Reshaping a minibinder against a nucleotidyltransferase domain-containing protein

The surface covered by the binder on its target, a nucleotidyltransferase domain-containing protein, consisted of a helix with exposed nonpolar side chains, a neighbouring strand with accessible backbone groups, and an acidic patch around a loop. The 81-residue minibinder lay across it using its first and third helices. All structures and binding outcomes described here were computed, and none was measured.

Target sequence: MSIKESYGRNRAIRRFVKKAKELLSDELIDILIYGSVVRGEAKPESDIDVIVIVNREEFESQMKLASLAFDVLMDTGEYISVQAVKLEDFNRDTIFMRNVREEAIHVV

Starting binder sequence: MEIERLIKLIEKLFKKIKDADDEKIRRIFRIYLKVLVFEVAAFPFPEDGGGDEDGDSKLEKIREHLKFIFFLVQFKKRQKR

The predicted pose of the binder on its target:
């Protein structure tokens, strides 16, 4: 992975995190990055996989975060795949959530 | 905003949808992509400035279509959990 690809992803992540904090305020519990980027397996076309843990308004948060991710895509070219998840759903014992909990990097 | 940059973003979204398991989402994206490419190819650039408002309106429509496709892809991934 080239240094320029690392800089592009880091810039996109920082912008997303800053704006997500502003958009969600008290609704925001945590932001997790997972998937190929954190495993060191990302290719130039790889998504940045993000879970945002929220308090109550899962659907409204999802819409806001997807709109933000679109703005980041248009501005930086980096594709963020984002899911808003309630804490209770994140804590459920599923294969997917287990894998996220094992590998994710907390960025809040 | 350059149309070439916009086309590259559309191609990036298409790759994500092409690899998706949901054939219905892929068909929807391909139809929208074909329509958007046709509209972009028919888009008259106002080199003398006479059609600036029409040009911006068409680019805005393209962006709104891309945003809609983007939301469908995000929603599909959410259903996988």
């Amino acid at each position: 992975m080239s240094i320029k690809e690392s800089y592009g992803r880091n810039r996109a992540i920082r912008r997303f995190v800053k704006k997500a904090k502003e958009l969600l305020s008290d609704e925001l519990i945590d932001i997790l990055i997972y998937g190929s980027v954190v495993r060191g397996e990302a290719k130039p076309e790889s998504d940045i996989d993000v879970i945002v843990i929220v308090n109550r308004e899962e659907f409204e948060s999802q819409m806001k975060l997807a709109s933000l991710a679109f703005d980041v895509l248009m501005d930086t070219g980096e594709y963020i795949s984002v899911q808003a998840v309630k804490l209770e759903d994140f804590n459920r014992d599923t294969i997917f959530m287990r894998n996220v909990r094992e590998e994710a990097i907390h960025v809040v | 905003m350059e149309i070439e940059r916009l086309i590259k973003l559309i191609e990036k979204l298409f790759k994500k949808i092409k690899d998706a398991d949901d054939e219905k989402i892929r068909r929807i994206f391909r139809i929208y992509l074909k329509v958007l490419v046709f509209e972009v190819a028919a888009f008259p650039f106002p080199e003398d400035g006479g059609g600036d408002e029409d040009g911006d309106s068409k680019l805005e429509k393209i962006r709104e279509h891309l945003k809609f496709i983007f939301f469908l892809v995000q929603f599909k991934k959410r259903q996988k959990r």

The first mutant changed the binder from L to W at position 9, Q to Y at position 74 and R to H at position 78. Predicted affinity was far lower than for the starting design. Binder L9 had rested on target L73, binder Q74 had hydrogen-bonded to the backbone of target I80 and V82, and binder R78 had paired with target E58. The mutant could not be placed reliably, so its contacts were unknown.

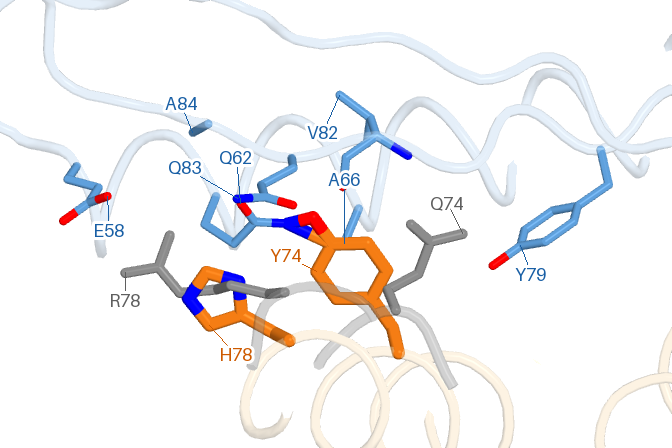
Q to Y at position 74 and R to H at position 78, with old side chains gray, new ones orange and target residues, including E58, Y79 and V82, blue. Throughout, dashed lines are the polar contacts of just the one model drawn; a bond that most other predictions lack is treated as absent in the text.

The second mutant combined K to D at position 16, Q to L at position 74 and R to M at position 78. Computed binding went down sharply, and no dependable pose emerged. Binder K16 had formed a salt bridge with target D47, which aspartate might repel, and leucine could not reproduce the side-chain hydrogen bonds of binder Q74. Any of the substitutions could have contributed.

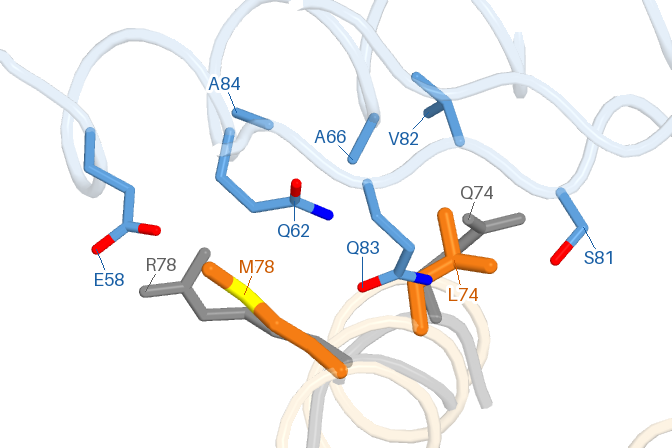
R to M at position 78 and Q to L at position 74, near target E58, Q62 and V82.

With K to Q at position 67, predicted affinity fell. The lysine had hydrogen-bonded to target S67 and lain against target S67 and F70, whereas glutamine kept only the contact with F70. Binder R63 gained a salt bridge to target D71, apparently too little compensation for losing lysine's reach along the helix.

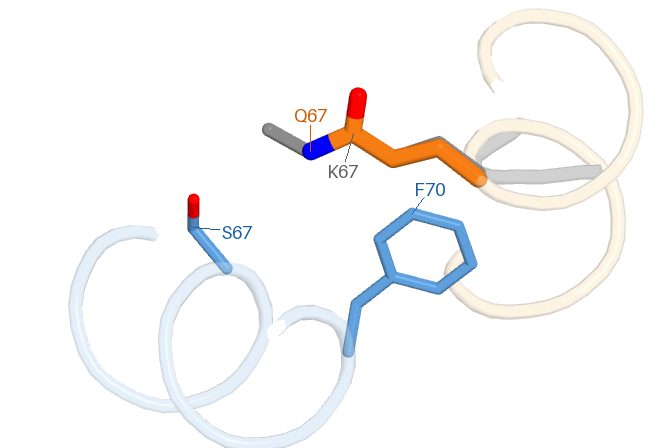
K to Q at position 67, beside target S67 and F70.

The next mutant carried K to F at position 16, K to R at position 67 and F to Y at position 70. The predicted effect was strongly negative. Binder F70 had nestled among target A66, A69, F70, L73 and Y79. Altering this central residue while removing the charge that faced target D47 may have been too disruptive, but there was no trustworthy pose to inspect.

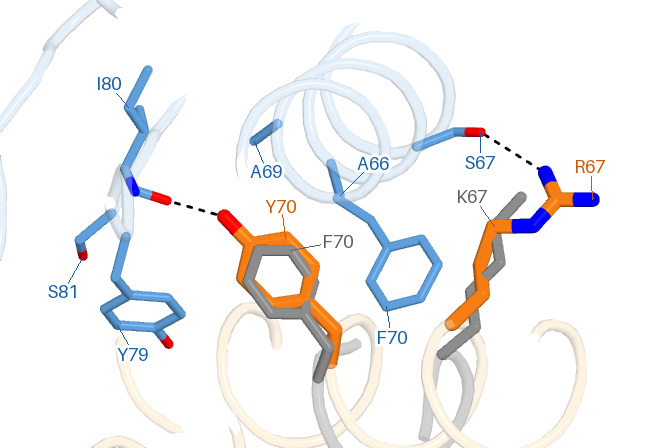
F to Y at position 70 and K to R at position 67, with target S67, A69, F70 and Y79.

L to V at position 13, K to A at position 67 and R to K at position 81 together were far inferior by the score. Binder L13 had only grazed target Y79, as binder R81 had grazed target Q83 and F96. The new placement was uncertain, although alanine could not have kept lysine's hydrogen bond to target S67. The starting design remained the best so far.

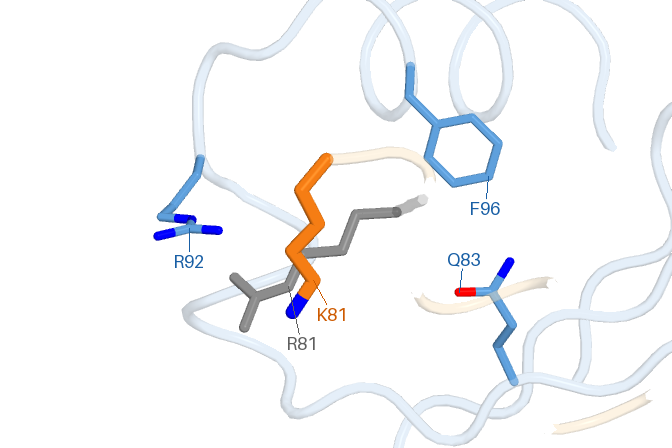
R to K at position 81, overlaid on the earlier pose near target Q83, R92 and F96.

Another mutant brought R to K at position 5, V to E at position 40 and R to I at position 78. Predicted affinity rose, and it became the best design so far. Position 78 gave up its salt bridge to target E58 and its hydrogen bond to the backbone of target A84, with isoleucine settling against target Q83. Binder K5 brushed target M74 and D75, while binder E40 made no lasting contact. Elsewhere, binder K77 gained a salt bridge to target D47 and binder R81 a hydrogen bond to target Y34. The end of the third helix may have seated better, though no single substitution could be credited.

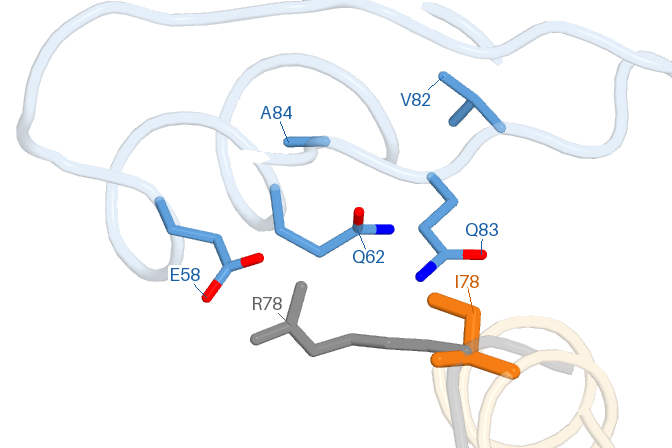
R to I at position 78, among target E58, Q62, Q83 and A84.

On that background came K to R at position 15, F to L at position 70 and I to R at position 78. Predicted affinity fell steeply. Binder K15 had scarcely reached target E45, whereas binder F70 had met target A69, F70, L73 and Y79. Leucine may have underfilled that site, but the pose was unresolved and the reversion at position 78 could also have mattered.

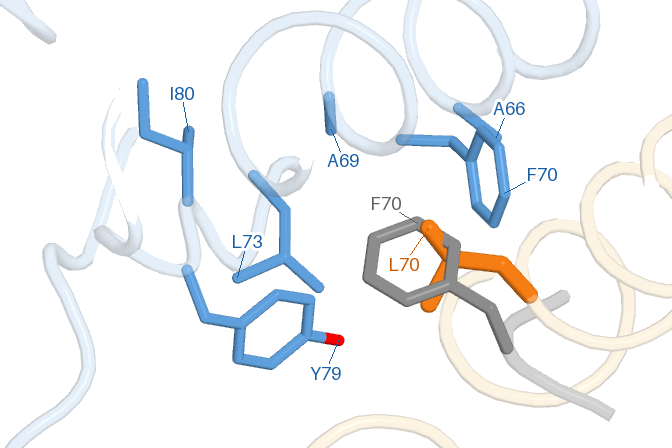
F to L at position 70, facing target A69, F70, L73 and Y79.

For V to L at position 73, computed binding went up, and the substitution was kept. Both side chains made only glancing contact with target Y79, so local contacts did not explain the gain. Binder K16 acquired a hydrogen bond to the backbone of target E45, perhaps through a small adjustment of the helices.

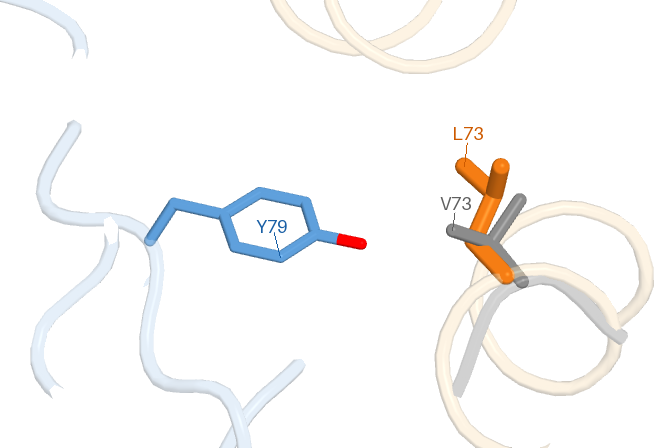
V to L at position 73, next to target Y79.

Q to N at position 74 gave much lower predicted affinity. Glutamine had hydrogen-bonded to the backbone of target I80 and V82, but asparagine reached only V82. Binder K16 also lost its bond to target E45, while binder L66 and I78 picked up contacts with target F70 and Q62, respectively. Because asparagine offers the same amide on a chain one carbon shorter, reach to the target strand appeared to be important.

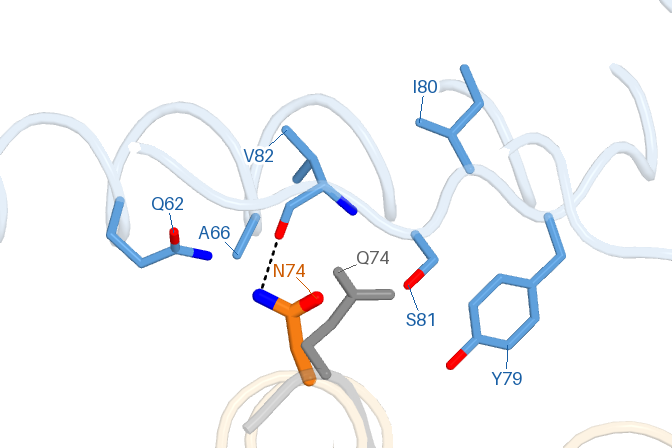
Q to N at position 74, alongside target I80, S81 and V82.

The following mutant joined K to F at position 16, R to L at position 63 and L to D at position 66. It was far inferior by the score and had no credible pose. It removed the positive charges that had paired with target D47 and D71, and put a carboxylate where binder L66 had skimmed target F70. Both kinds of change plausibly suited this surface poorly.

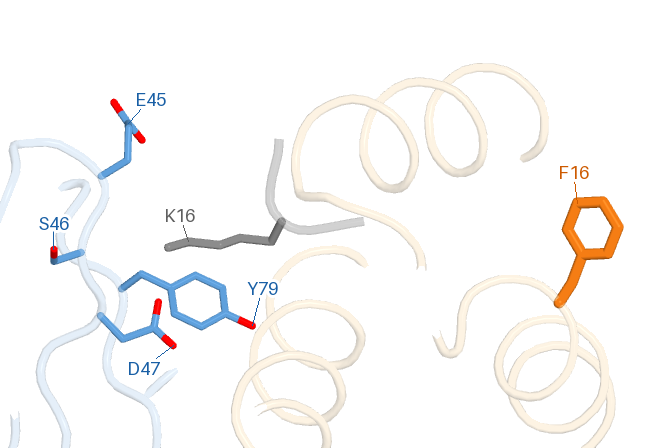
K to F at position 16, overlaid on the earlier pose with target E45, D47 and Y79.

K to R at position 8, D to A at position 48 and F to E at position 75 were tried together. The predicted effect was positive, and all were carried forward. Binder F75 had leaned on target Q62 and M63, but glutamate held no steady contact, nor did positions 8 and 48 before or after. The contacts left this gain unexplained.

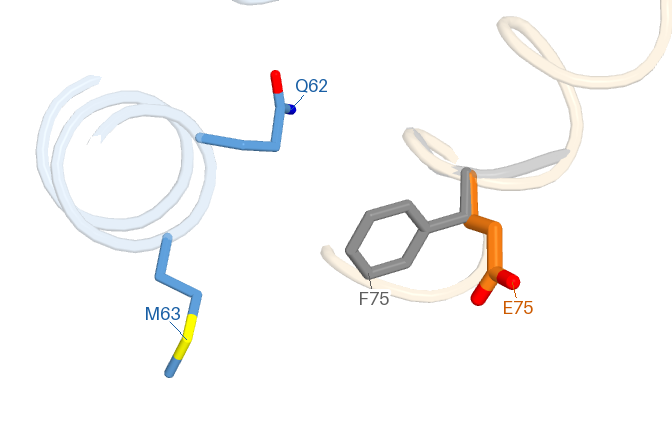
F to E at position 75, near target Q62 and M63.

R to Q at position 81 left predicted affinity about unchanged and was not adopted. Like arginine, glutamine hydrogen-bonded to target Y34 and Q83 and touched target F96, suggesting that a neutral polar side chain sufficed at the binder's tail.

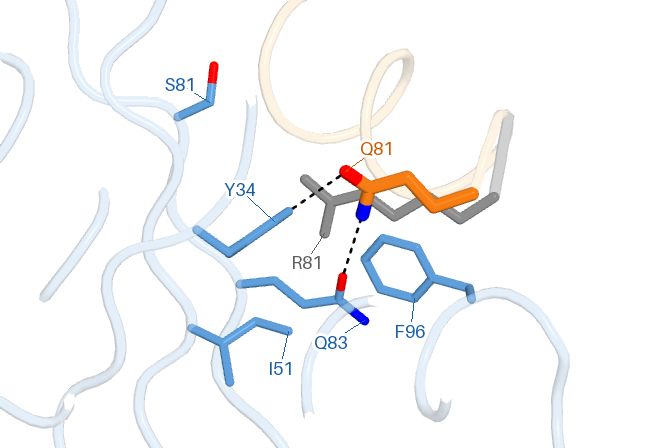
R to Q at position 81, with target Y34, Q83 and F96.

With L to K at position 9, F to V at position 70 and L to M at position 73, computed binding went far down. Binder L9 had covered target F70, L73 and M74, and lysine held none of them. Valine at position 70 kept target F70 and Y79 but lost target A69 and L73, while the methionine lay against target Y79. The binder shifted, and its K16 parted from target E45 and D47. A weakened nonpolar centre probably let it slide.

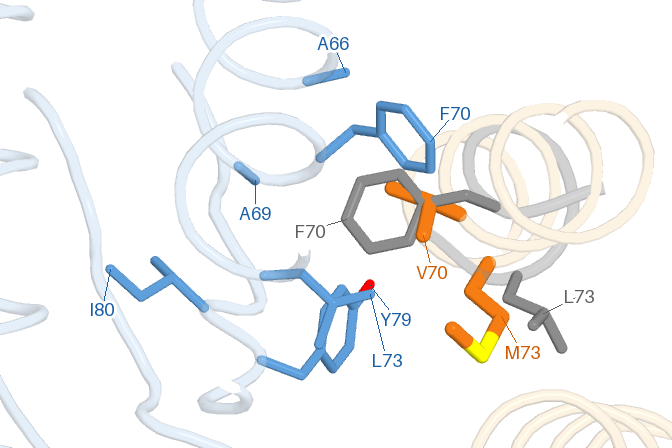
F to V at position 70 and L to M at position 73, opposite target A69, F70, L73 and Y79.

Next were R to M at position 63, F to Y at position 70 and K to T at position 77. Predicted affinity was lower. Methionine preserved the contacts with target F70 and M74 but not the salt bridge to target D71. Tyrosine retained the ring's contacts, reached target A66 and hydrogen-bonded to the backbone of target I80. Threonine lost lysine's salt bridges to target D47 and D49. The missing charge pairs seemed the likelier cause, although tyrosine was not tested alone.

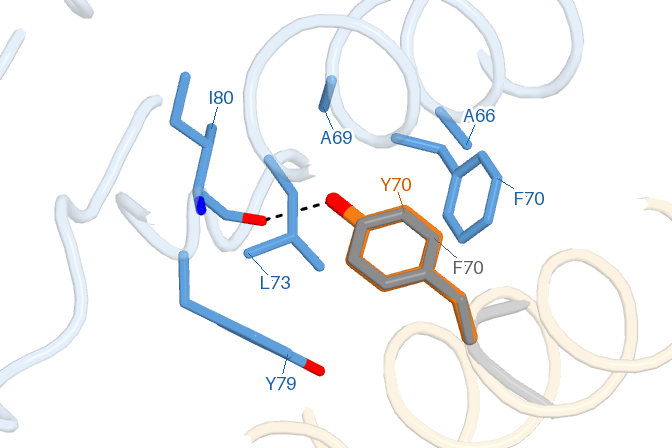
F to Y at position 70, among target A66, F70, Y79 and I80.

K to I at position 12 was superior by the score and became part of the best design so far. Lysine had touched target L73 and hydrogen-bonded to the backbone of target G77, whereas isoleucine fitted against both residues. Binder R8 now contacted target G77 and bonded to the backbone of target M74. A branched nonpolar side chain may have suited the end of the target helix better, with the nearby arginine supplying polar contact.

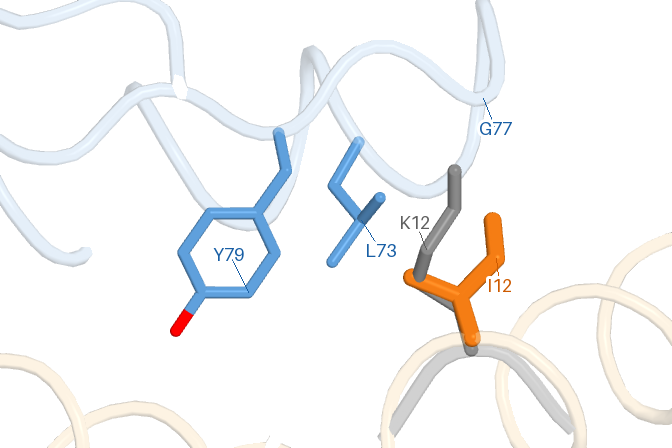
K to I at position 12, beside target L73, G77 and Y79.

A mutant with I to L at position 28, P to A at position 44 and R to Q at position 81 had an essentially neutral predicted effect and was set aside. Positions 28 and 44 never steadily engaged the target. Glutamine kept the contact with target F96 and added hydrogen bonds to target Y34 and Q83, without evident net benefit.

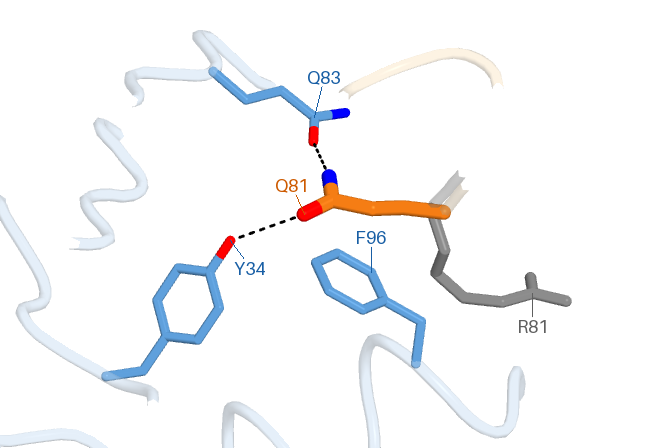
R to Q at position 81, near target Y34, Q83 and F96.

After D to P at position 22, predicted affinity fell markedly. Neither residue in this binder loop held onto the target, so the contacts offered no explanation. Proline restricts the backbone and may have disturbed the turn between the first and second helices.

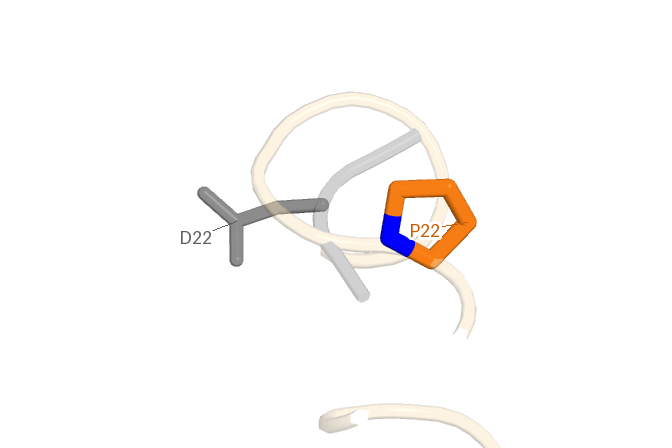
D to P at position 22, with the old binder overlaid on the new pose and no target residue close enough to draw.

For L to T at position 6, the predicted effect was large and negative. Neither side chain had a persistent target contact in this background, yet binder R8 lost its contact with target G77, and binder R63 lost those with target F70 and D71. Threonine is smaller, more polar and less favourable in helices, so it may have loosened the structure supporting these residues.

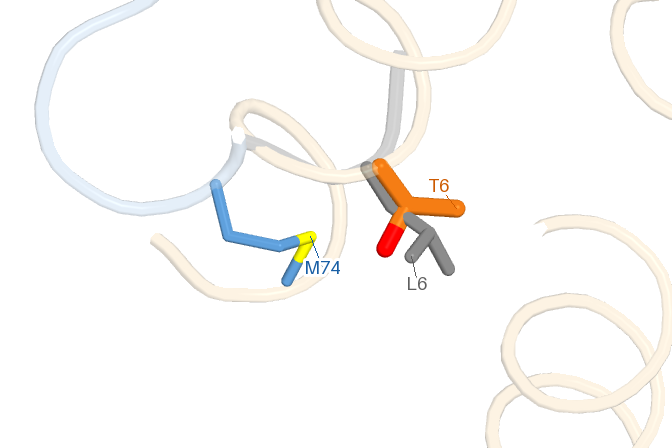
L to T at position 6, near target M74.

The best design overall was the one that introduced K to I at position 12. It also carried R to K at position 5, K to R at position 8, V to E at position 40, D to A at position 48, V to L at position 73, F to E at position 75 and R to I at position 78. Its predicted affinity was far higher than that of the starting design, and its interface was modelled with confidence.

Final binder sequence: MEIEKLIRLIEILFKKIKDADDEKIRRIFRIYLKVLVFEEAAFPFPEAGGGDEDGDSKLEKIREHLKFIFFLLQEKKIQKR

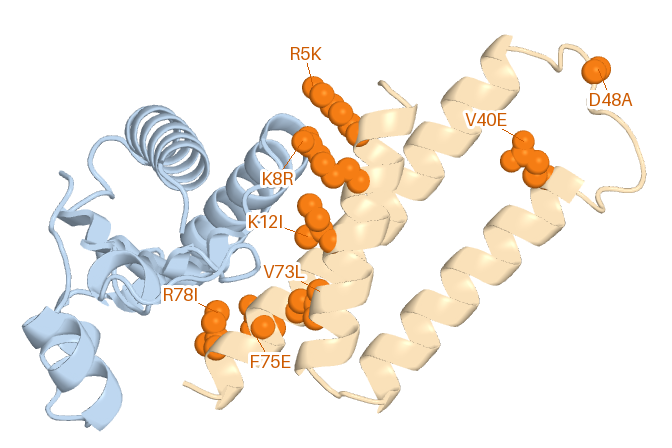
The whole final complex, with the target pale blue, the binder pale orange and side chains that differ from the start as orange spheres.

The predictions favoured a nonpolar centre, with binder L9, I12 and an aromatic ring at position 70 covering the patch around target F70, L73, M74 and Y79. Binder F71, never varied, lay against target A66 and S67. Single substitutions supported isoleucine over lysine at binder position 12, leucine over valine at 73, lysine at 67 for target S67, and especially glutamine at 74 to reach the strand backbone. Evidence from combined substitutions pointed less firmly to positive side chains at binder positions 16, 63 and 77, facing target D47, D49 and D71, and to isoleucine at 78. Binder position 81 accepted arginine or glutamine. The predictions argued against shrinking or charging the nonpolar centre, shortening binder Q74 or stripping the surrounding positive charges, and also against threonine at position 6 and proline at position 22, even though neither held a steady contact with the target.